Designing a minibinder for a bacterial cyclophilin TM1367-like domain

The binder covers a surface made mostly of strands and loops, where two tryptophans and a tyrosine lie among serines and a few charged side chains. This surface belongs to the target, a bacterial cyclophilin TM1367-like domain-containing protein. All structures and binding outcomes here come from computation rather than measurement.

Target sequence: MPTTVIIKTGALIIPAELNDSLSAKKLRTLLPLELSMSRWGDEYYGDCGIDVELSQEAREVMEVGELAVWPAGKALCIFFGPTPVSSGIEPRAVSPVNPVGKLTGHYDVMKKLGSSVHVRIEISK

Starting binder sequence: DREDVFERFVRRLRRKVERLLREHGLSPRQVRILVREGRFAKAMFEEVHKRGVSDEKFREAMGKIADYFIEELEERVEEWAAEDQ

Structure prediction before any mutation:
């Protein structure tokens, strides 16, 4: 039961798709969601209040464009390139995160955004 | 020991945040942002601390987190100071 969402920041609208994981279903219940997100290399993260445990699908090494939930910070994460703890070009979380979806639109613009962004995430058709 | 190293990095970050708050006239919103960033950095330190990695990887990760956040906080405060001129 994948859910199509849009991520709005400033004038940008970036489509994404949530997967069918329990963490993604929990995230869906919080939509529409507004949060401030901070930069961590080529990742944005922000406290969204989500309360989930680490899943069996949790990974440290992510794919470019993946969305995940970091249980330790109750945070939504958006990966679009390497982070300070990456060993190469791979997106890498500091500890395992629960994958919840992926960006389906063009994400290179995110690399040009600043150290903090305000984001609204809502269900789309 | 790892606990001592962990506490040193946490203290280093806290001292940096306190210095930035003392040296700049930040708005309440800007203060909340710095505090939030510090809390996230501490959570990252805690996750690295819990993991069963080698002492070398532990110190490397702690250092990368500390260096990134300290540089980021400094750059952000400088940007705010320039915008508020």
């Amino acid at each position: 039961m994948p859910t199509t969402v849009i991520i709005k920041t400033g004038a940008l609208i970036i489509p994404a798709e949530l997967n069918d994981s329990l963490s993604a279903k929990k995230l869906r219940t919080l939509l529409p969601l507004e949060l401030s997100m901070s930069r961590w290399g080529d990742e944005y993260y922000g406290d969204c209040g989500i309360d989930v445990e680490l899943s069996q699908e949790a990974r440290e090494v992510m794919e470019v464009g993946e969305l995940a939930v970091w249980p330790a910070g109750k945070a939504l994460c958006i990966f679009f390139g390497p982070t300070p703890v990456s060993s190469g070009i791979e997106p890498r979380a500091v500890s395992p995160v629960n994958p919840v979806g992926k960006l389906t639109g063009h994400y290179d613009v995110m690399k040009k955004l600043g150290s903090s962004v305000h984001v609204r995430i809502e269900i789309s058709k | 020991d790892r606990e001592d190293v962990f506490e040193r990095f946490v203290r280093r970050l806290r001292r940096k945040v306190e210095r930035l708050l003392r040296e700049h006239g930040l708005s309440p919103r800007q203060v909340r942002i710095l505090v939030r960033e510090g809390r996230f950095a501490k959570a990252m330190f805690e996750e690295v601390h819990k993991r069963g990695v080698s002492d070398e990887k532990f110190r490397e990760a702690m250092g990368k987190i500390a260096d990134y956040f300290i540089e980021e906080l400094e750059e952000r405060v400088e940007e705010w100071a320039a915008e508020d001129q």

The 85-residue binder meets the target mainly through helices 2 and 3. Each step alters the running best, and its changes carry forward only if the result ranks better.

Step 1. On helix 2, binder Glu37 hydrogen-bonds to target Ser38 and Tyr45, while binder Phe40 rests against target Tyr45, Asp47, Trp70 and Ala75. What do p.Glu37Asp and p.Phe40Met do together?

Result: Predicted affinity is lower. Asp37 bonds only to Ser38, and Met40 trades Asp47 and Ala75 for target Gly73. Either the shorter acid or the missing ring could be responsible.

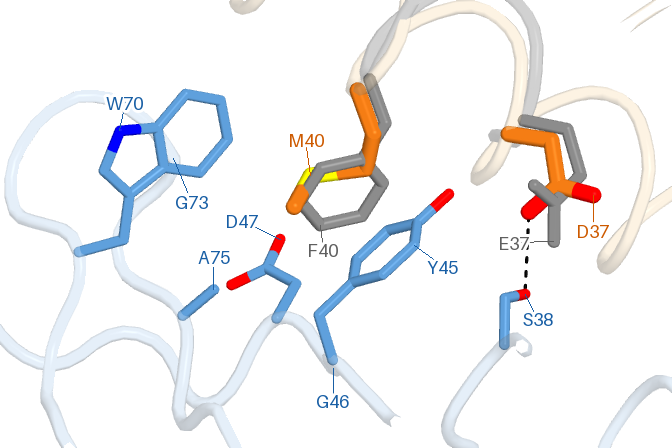
p.Glu37Asp and p.Phe40Met near target Ser38, Tyr45 and Trp70, with old side chains gray, new ones orange and target residues blue. Each close-up shows one of several predicted models, with close polar atoms joined by dashes; a bond that most other predictions lack is treated as absent in the text.

Step 2. Binder Arg36 and Glu37 both hydrogen-bond to target Ser38, and Glu37 also to Tyr45. How do p.Arg36Thr and p.Glu37Asn fare?

Result: The design ranks far worse. It cannot be placed reliably on the target, so its contacts are unknown. Two shorter, uncharged side chains may fail to anchor helix 2.

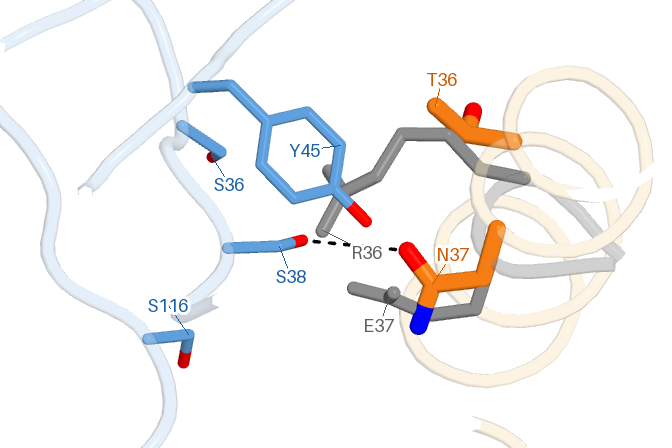
p.Arg36Thr and p.Glu37Asn with target Ser36, Ser38 and Tyr45.

Step 3. On helix 3, binder Arg76 hydrogen-bonds to the backbone of target Ser115. What follows from p.Arg76Tyr?

Result: The change is predicted to weaken binding. Tyrosine keeps that bond and lies against target Ser115 and Ser116, so the contacts do not explain the decline.

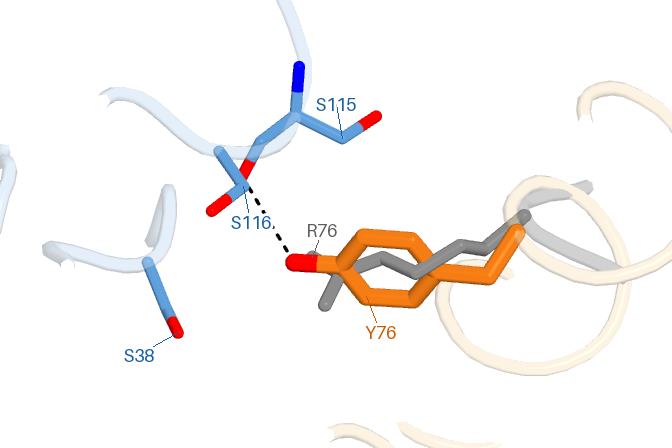
p.Arg76Tyr beside target Ser115 and Ser116.

Step 4. Binder Phe40 touches target Tyr45, Asp47, Trp70 and Ala75. What does p.Phe40Thr do?

Result: It is predicted to be harmless, though no better. Threonine touches only Tyr45, and binder Arg36 and Arg76 lose hydrogen bonds. Why these losses cost so little is unclear.

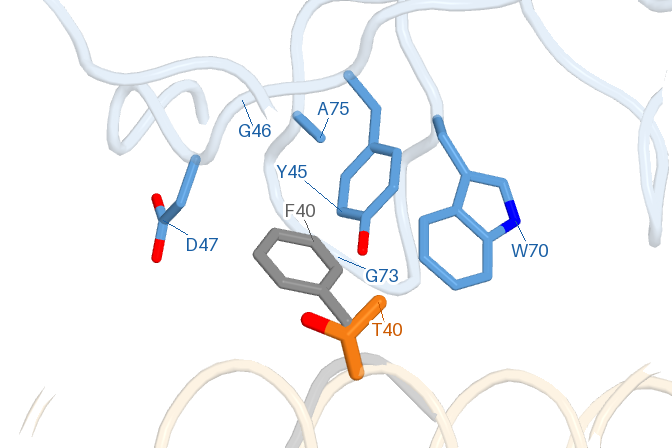
p.Phe40Thr facing target Tyr45, Asp47 and Trp70.

Step 5. Binder Glu37 forms hydrogen bonds with target Ser38 and Tyr45. How does p.Glu37Tyr compare?

Result: Predicted affinity is far lower. The new ring only grazes those two residues. A carboxylate can accept bonds from both hydroxyls at once, an arrangement that a bulky tyrosine probably cannot reproduce.

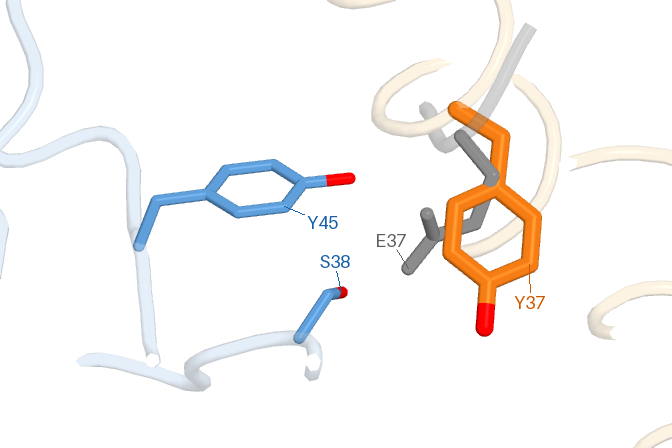
p.Glu37Tyr beside target Ser38 and Tyr45.

Step 6. Binder Glu37 bonds to target Ser38 and Tyr45, binder Lys64 skims the target's Pro84 to Ser86 loop, and binder Ile65 meets target Trp40. What comes of p.Glu37Asp, p.Lys64Arg and p.Ile65Phe?

Result: Together they are predicted to weaken binding greatly. Asp37 loses Tyr45, Arg64 remains peripheral, and Phe65 adds target Val85 and Val94. Binder Tyr68 loses target Arg39. The shorter acid may contribute, as may crowding by the new ring.

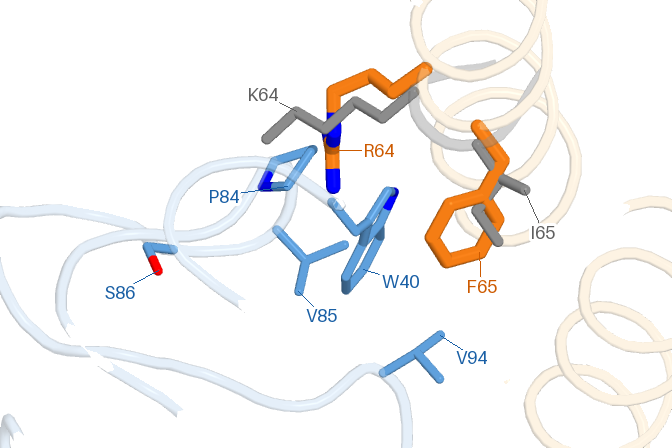
p.Lys64Arg and p.Ile65Phe near target Trp40, Val85 and Val94.

Step 7. On helix 2, binder Ala43 sits against target Trp70. What is the effect of p.Ala43Leu?

Result: The design ranks better and becomes the running best. Leucine touches the same tryptophan, and binder Glu37 now also rests against target Ser38. The larger nonpolar side chain probably covers more of the indole ring.

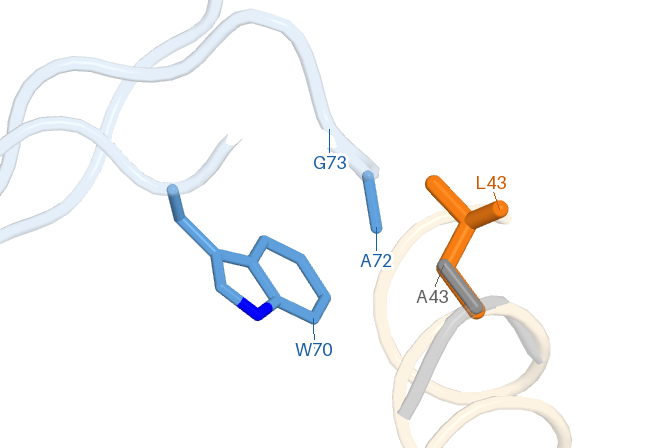
p.Ala43Leu with target Trp70, Ala72 and Gly73.

Step 8. Binder Arg51, in a loop, forms a salt bridge with target Glu60, while binder Glu72 on helix 3 brushes target Ser115. How do p.Arg51Lys and p.Glu72His fare?

Result: Predicted affinity is higher, and both are kept. Lys51 retains the bridge and adds a hydrogen bond to the backbone of target Val94, while His72 settles against Ser115. Either new contact could account for the gain.

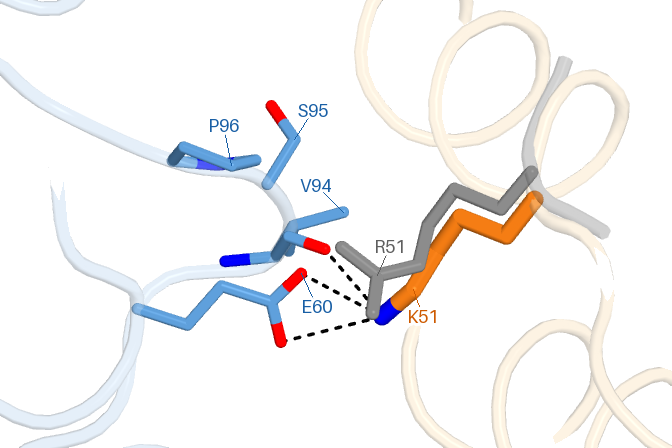
p.Arg51Lys near target Glu60 and Val94.

Step 9. Binder Lys64 scarcely reaches target Pro84, Val85 and Ser86. What does p.Lys64Arg do alone?

Result: Predicted affinity is about the same, so lysine stays. Arginine hydrogen-bonds to the backbone of target Ser86, but a bond at the rim may gain little over bonding to water.

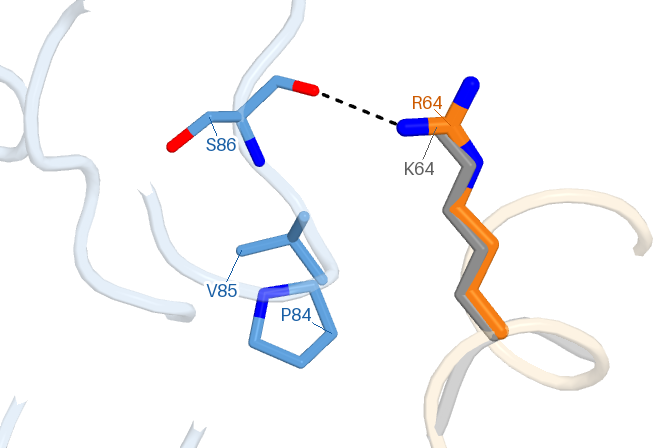
p.Lys64Arg beside target Pro84, Val85 and Ser86.

Step 10. Binder Ile33, on helix 2, has no lasting contact with the target. What happens with p.Ile33Tyr?

Result: The design ranks about level, and isoleucine remains. Tyrosine lightly brushes target Ser38, Ser115 and Ser116. Binder Glu37 gains a bond to target Tyr45 while binder Arg36 loses one to target Ser36, so gains and losses may cancel.

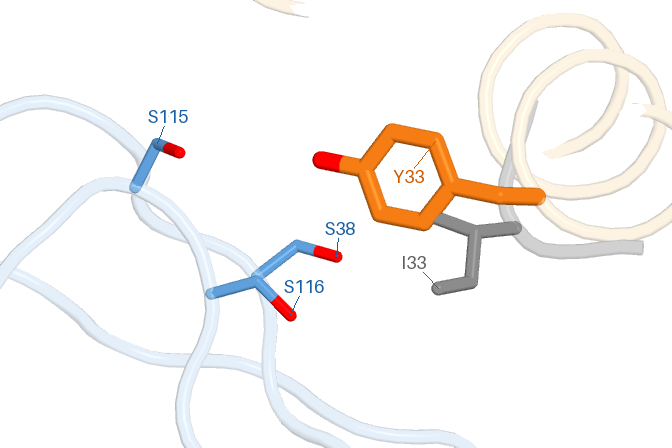
p.Ile33Tyr near target Ser38, Ser115 and Ser116.

Step 11. Binder Arg39 pairs with target Asp47, binder Met44 lies against target Trp40, Trp70 and Val94, and binder Lys51 holds target Glu60 and Val94. What do p.Arg39Gln, p.Met44Leu and p.Lys51Glu bring?

Result: The combination is predicted to be harmful. Leu44 keeps methionine's partners, but Gln39 and Glu51 disengage. Losing their salt bridges is a plausible cause, although binder Lys57 takes over the bonds to Glu60 and Val94.

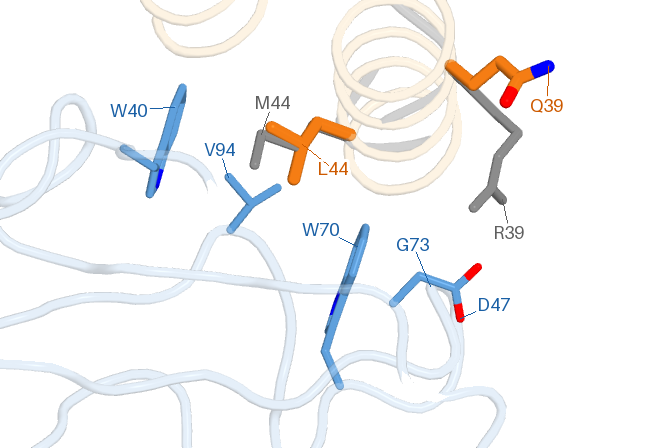
p.Arg39Gln and p.Met44Leu with target Trp40, Asp47 and Trp70.

Step 12. Binder Arg76 now rests on target Ser115, bonding to both its backbone and its side chain. How does p.Arg76Tyr fare here?

Result: It ranks worse. Tyrosine lies against target Ser116 and makes neither bond, which probably explains the drop in this setting.

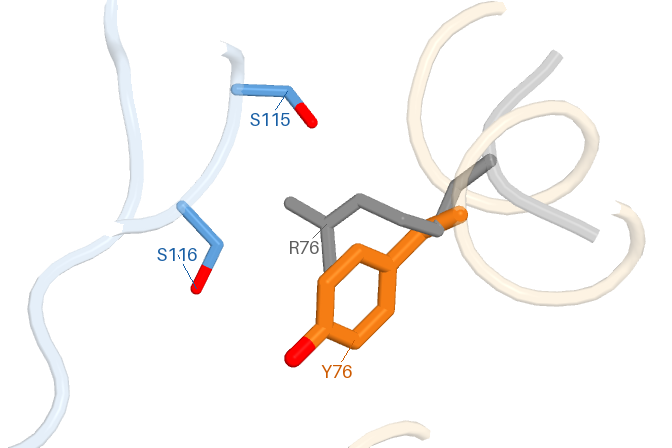
p.Arg76Tyr with target Ser115 and Ser116.

Step 13. Binder Phe40 now spans target Tyr45, Asp47, Trp70, Gly73 and Ala75. What follows from p.Phe40Leu?

Result: Predicted affinity is lower. Leucine reaches only Tyr45, and binder Leu43 loses target Trp70. Reduced coverage may matter in this version of the binder, but size alone is no explanation, since threonine is tolerated in step 4.

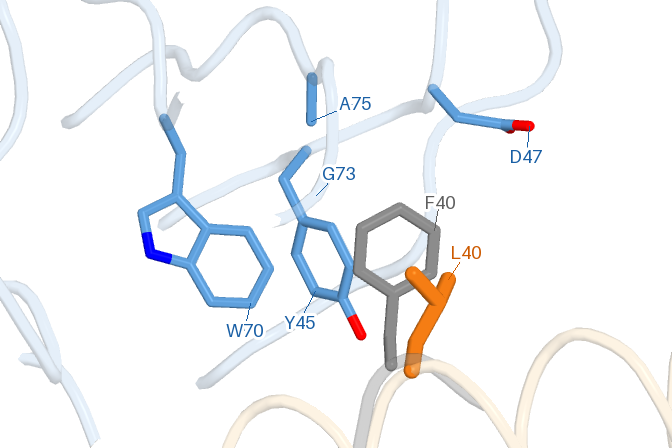
p.Phe40Leu facing target Tyr45, Asp47 and Trp70.

Step 14. On helix 3, binder Phe69 contacts target Trp40 and Tyr45. What does p.Phe69Met do?

Result: It is predicted to strengthen binding and carries forward. Methionine touches only Trp40, and other contacts are lost nearby, so the contacts do not account for the gain. A flexible side chain may simply fit with less strain.

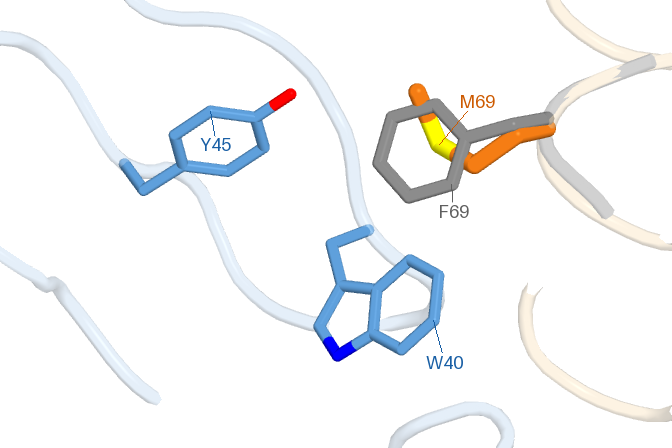
p.Phe69Met beside target Trp40 and Tyr45.

Step 15. On helix 3, binder Ala61 and Asp84 have no stable partners on the target, while binder Arg76 touches target Ser115 and bonds to Ser116. What comes of p.Ala61Leu, p.Arg76Tyr and p.Asp84Ala?

Result: The set is predicted to be helpful, and all three are kept. Leu61 reaches target Val85, Tyr76 lies on Ser115 and Ser116, and Ala84 stays unengaged. Since Tyr76 alone ranks worse in earlier steps, leucine's nonpolar contact is a plausible contributor, but no variant isolates it.

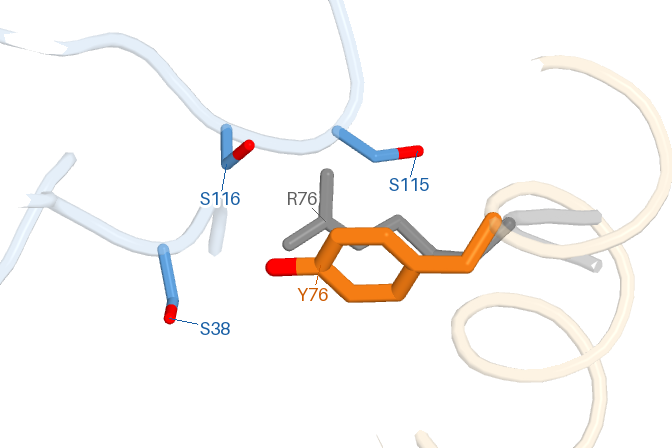
p.Arg76Tyr near target Ser38, Ser115 and Ser116.

Step 16. Binder Ile33 has no regular partner, binder Arg36 bonds to target Ser36 and Ser38, and binder Phe40 touches target Tyr45 and Asp47. How do p.Ile33Tyr, p.Arg36Lys and p.Phe40Thr fare?

Result: The design ranks far worse. Tyr33 meets target Ser116, Lys36 loses both bonds, and Thr40 keeps only Tyr45. Lysine lacks arginine's forked array of hydrogen-bond donors, but any of the three changes could contribute.

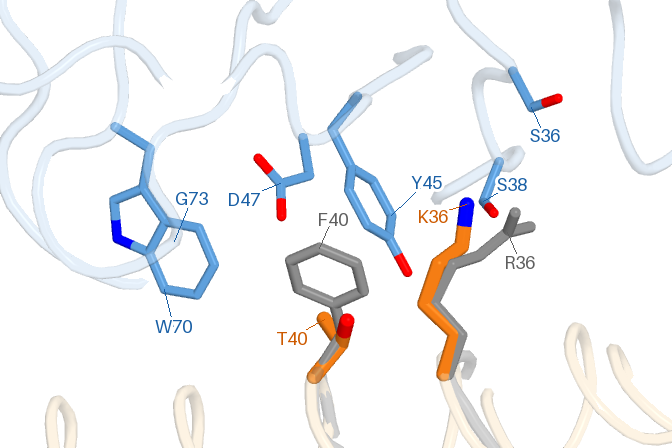
p.Arg36Lys and p.Phe40Thr with target Ser36, Ser38 and Tyr45.

Step 17. Binder Ile33 still makes no consistent target contact. What does p.Ile33Tyr alone do to this running best?

Result: It is predicted to weaken binding sharply. Tyrosine presses on target Ser116, binder Arg36 switches a bond from target Ser36 to Ser116, and binder Met44 loses target Trp70. Unlike in step 10, binder Tyr76 already lies on Ser116, so the two rings may compete for room.

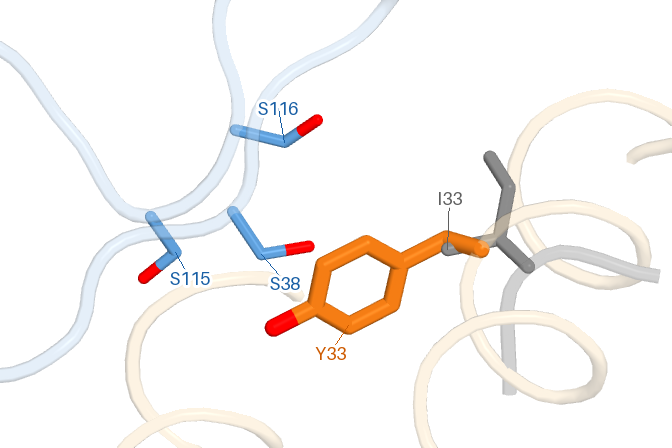
p.Ile33Tyr beside target Ser38, Ser115 and Ser116.

Step 18. Neither binder Glu3, on helix 1, nor binder Ile33 holds on to the target. What happens with p.Glu3Gln and p.Ile33Tyr?

Result: Predicted affinity is much lower. Gln3 stays unengaged, Tyr33 again meets target Ser116, and binder Arg36 again loses target Ser36. The resemblance to step 17 points to the tyrosine.

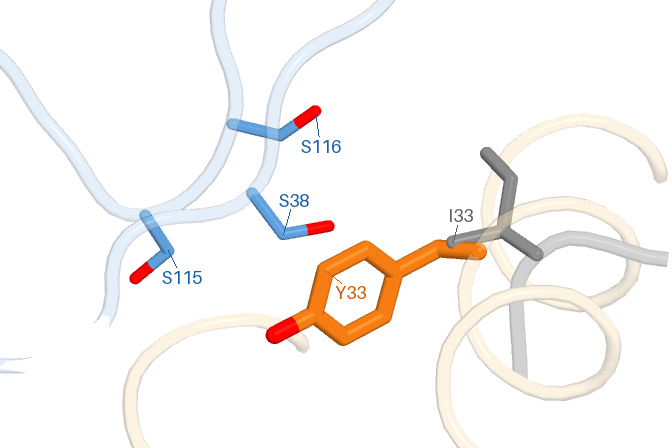
p.Ile33Tyr with target Ser38, Ser115 and Ser116.

Step 19. Binder Pro28 lies on helix 2, away from the target. What is the effect of p.Pro28Glu?

Result: The ranking is essentially unchanged, and proline stays. Glutamate finds no partner either, probably because the position is too remote.

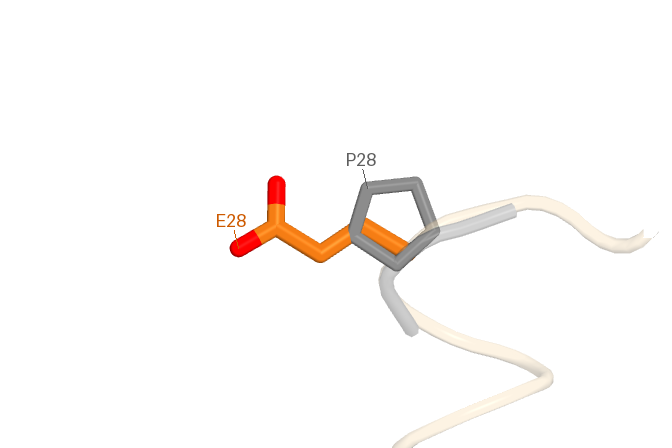
p.Pro28Glu, with no target residue near enough to draw.

The overall best is the design from step 15, which ranks far better than the start and has a confidently predicted interface. It carries p.Ala43Leu, p.Arg51Lys, p.Ala61Leu, p.Phe69Met, p.Glu72His, p.Arg76Tyr and p.Asp84Ala.

Final binder sequence: DREDVFERFVRRLRRKVERLLREHGLSPRQVRILVREGRFAKLMFEEVHKKGVSDEKFRELMGKIADYMIEHLEEYVEEWAAEAQ

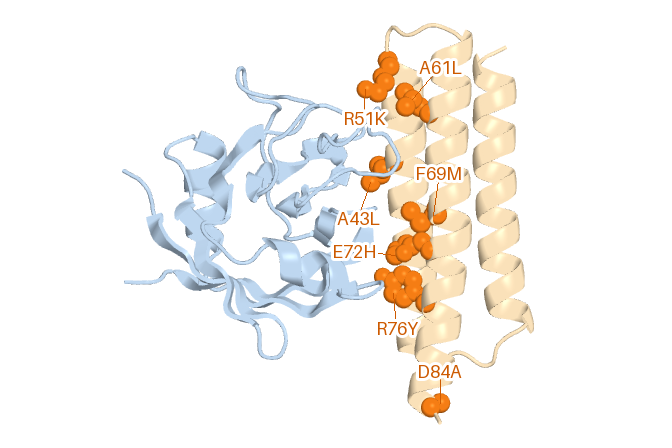
The final complex, with the target pale blue, the binder pale orange and side chains that differ from the start as orange spheres.

The predictions favor a binder that covers the target's aromatic patch with nonpolar side chains. Binder Met44, Ile65, Tyr68 and Met69 surround target Trp40, with Tyr68 also bonding to the nearby backbone, and binder Phe40 covers target Tyr45. Leucine is preferred to alanine at binder position 43, and methionine to phenylalanine at 69, so fit seems to count for more than size.

Around that core, the predictions favor long polar side chains: binder Arg36 and Glu37 at target Ser38, binder Glu47 at target Ser95, and a positive charge at binder position 51 facing target Glu60. Binder Leu61 on target Val85, and binder His72 and Tyr76 on target Ser115, extend the interface, though each is favored only as part of a group of changes. The binder changes to avoid are tyrosine at 37, shortening 36 and 37 together, leucine at 40, tyrosine at 76 as a lone change, tyrosine at 33 in the final setting and, probably, removal of the positive charges at 39 and 51.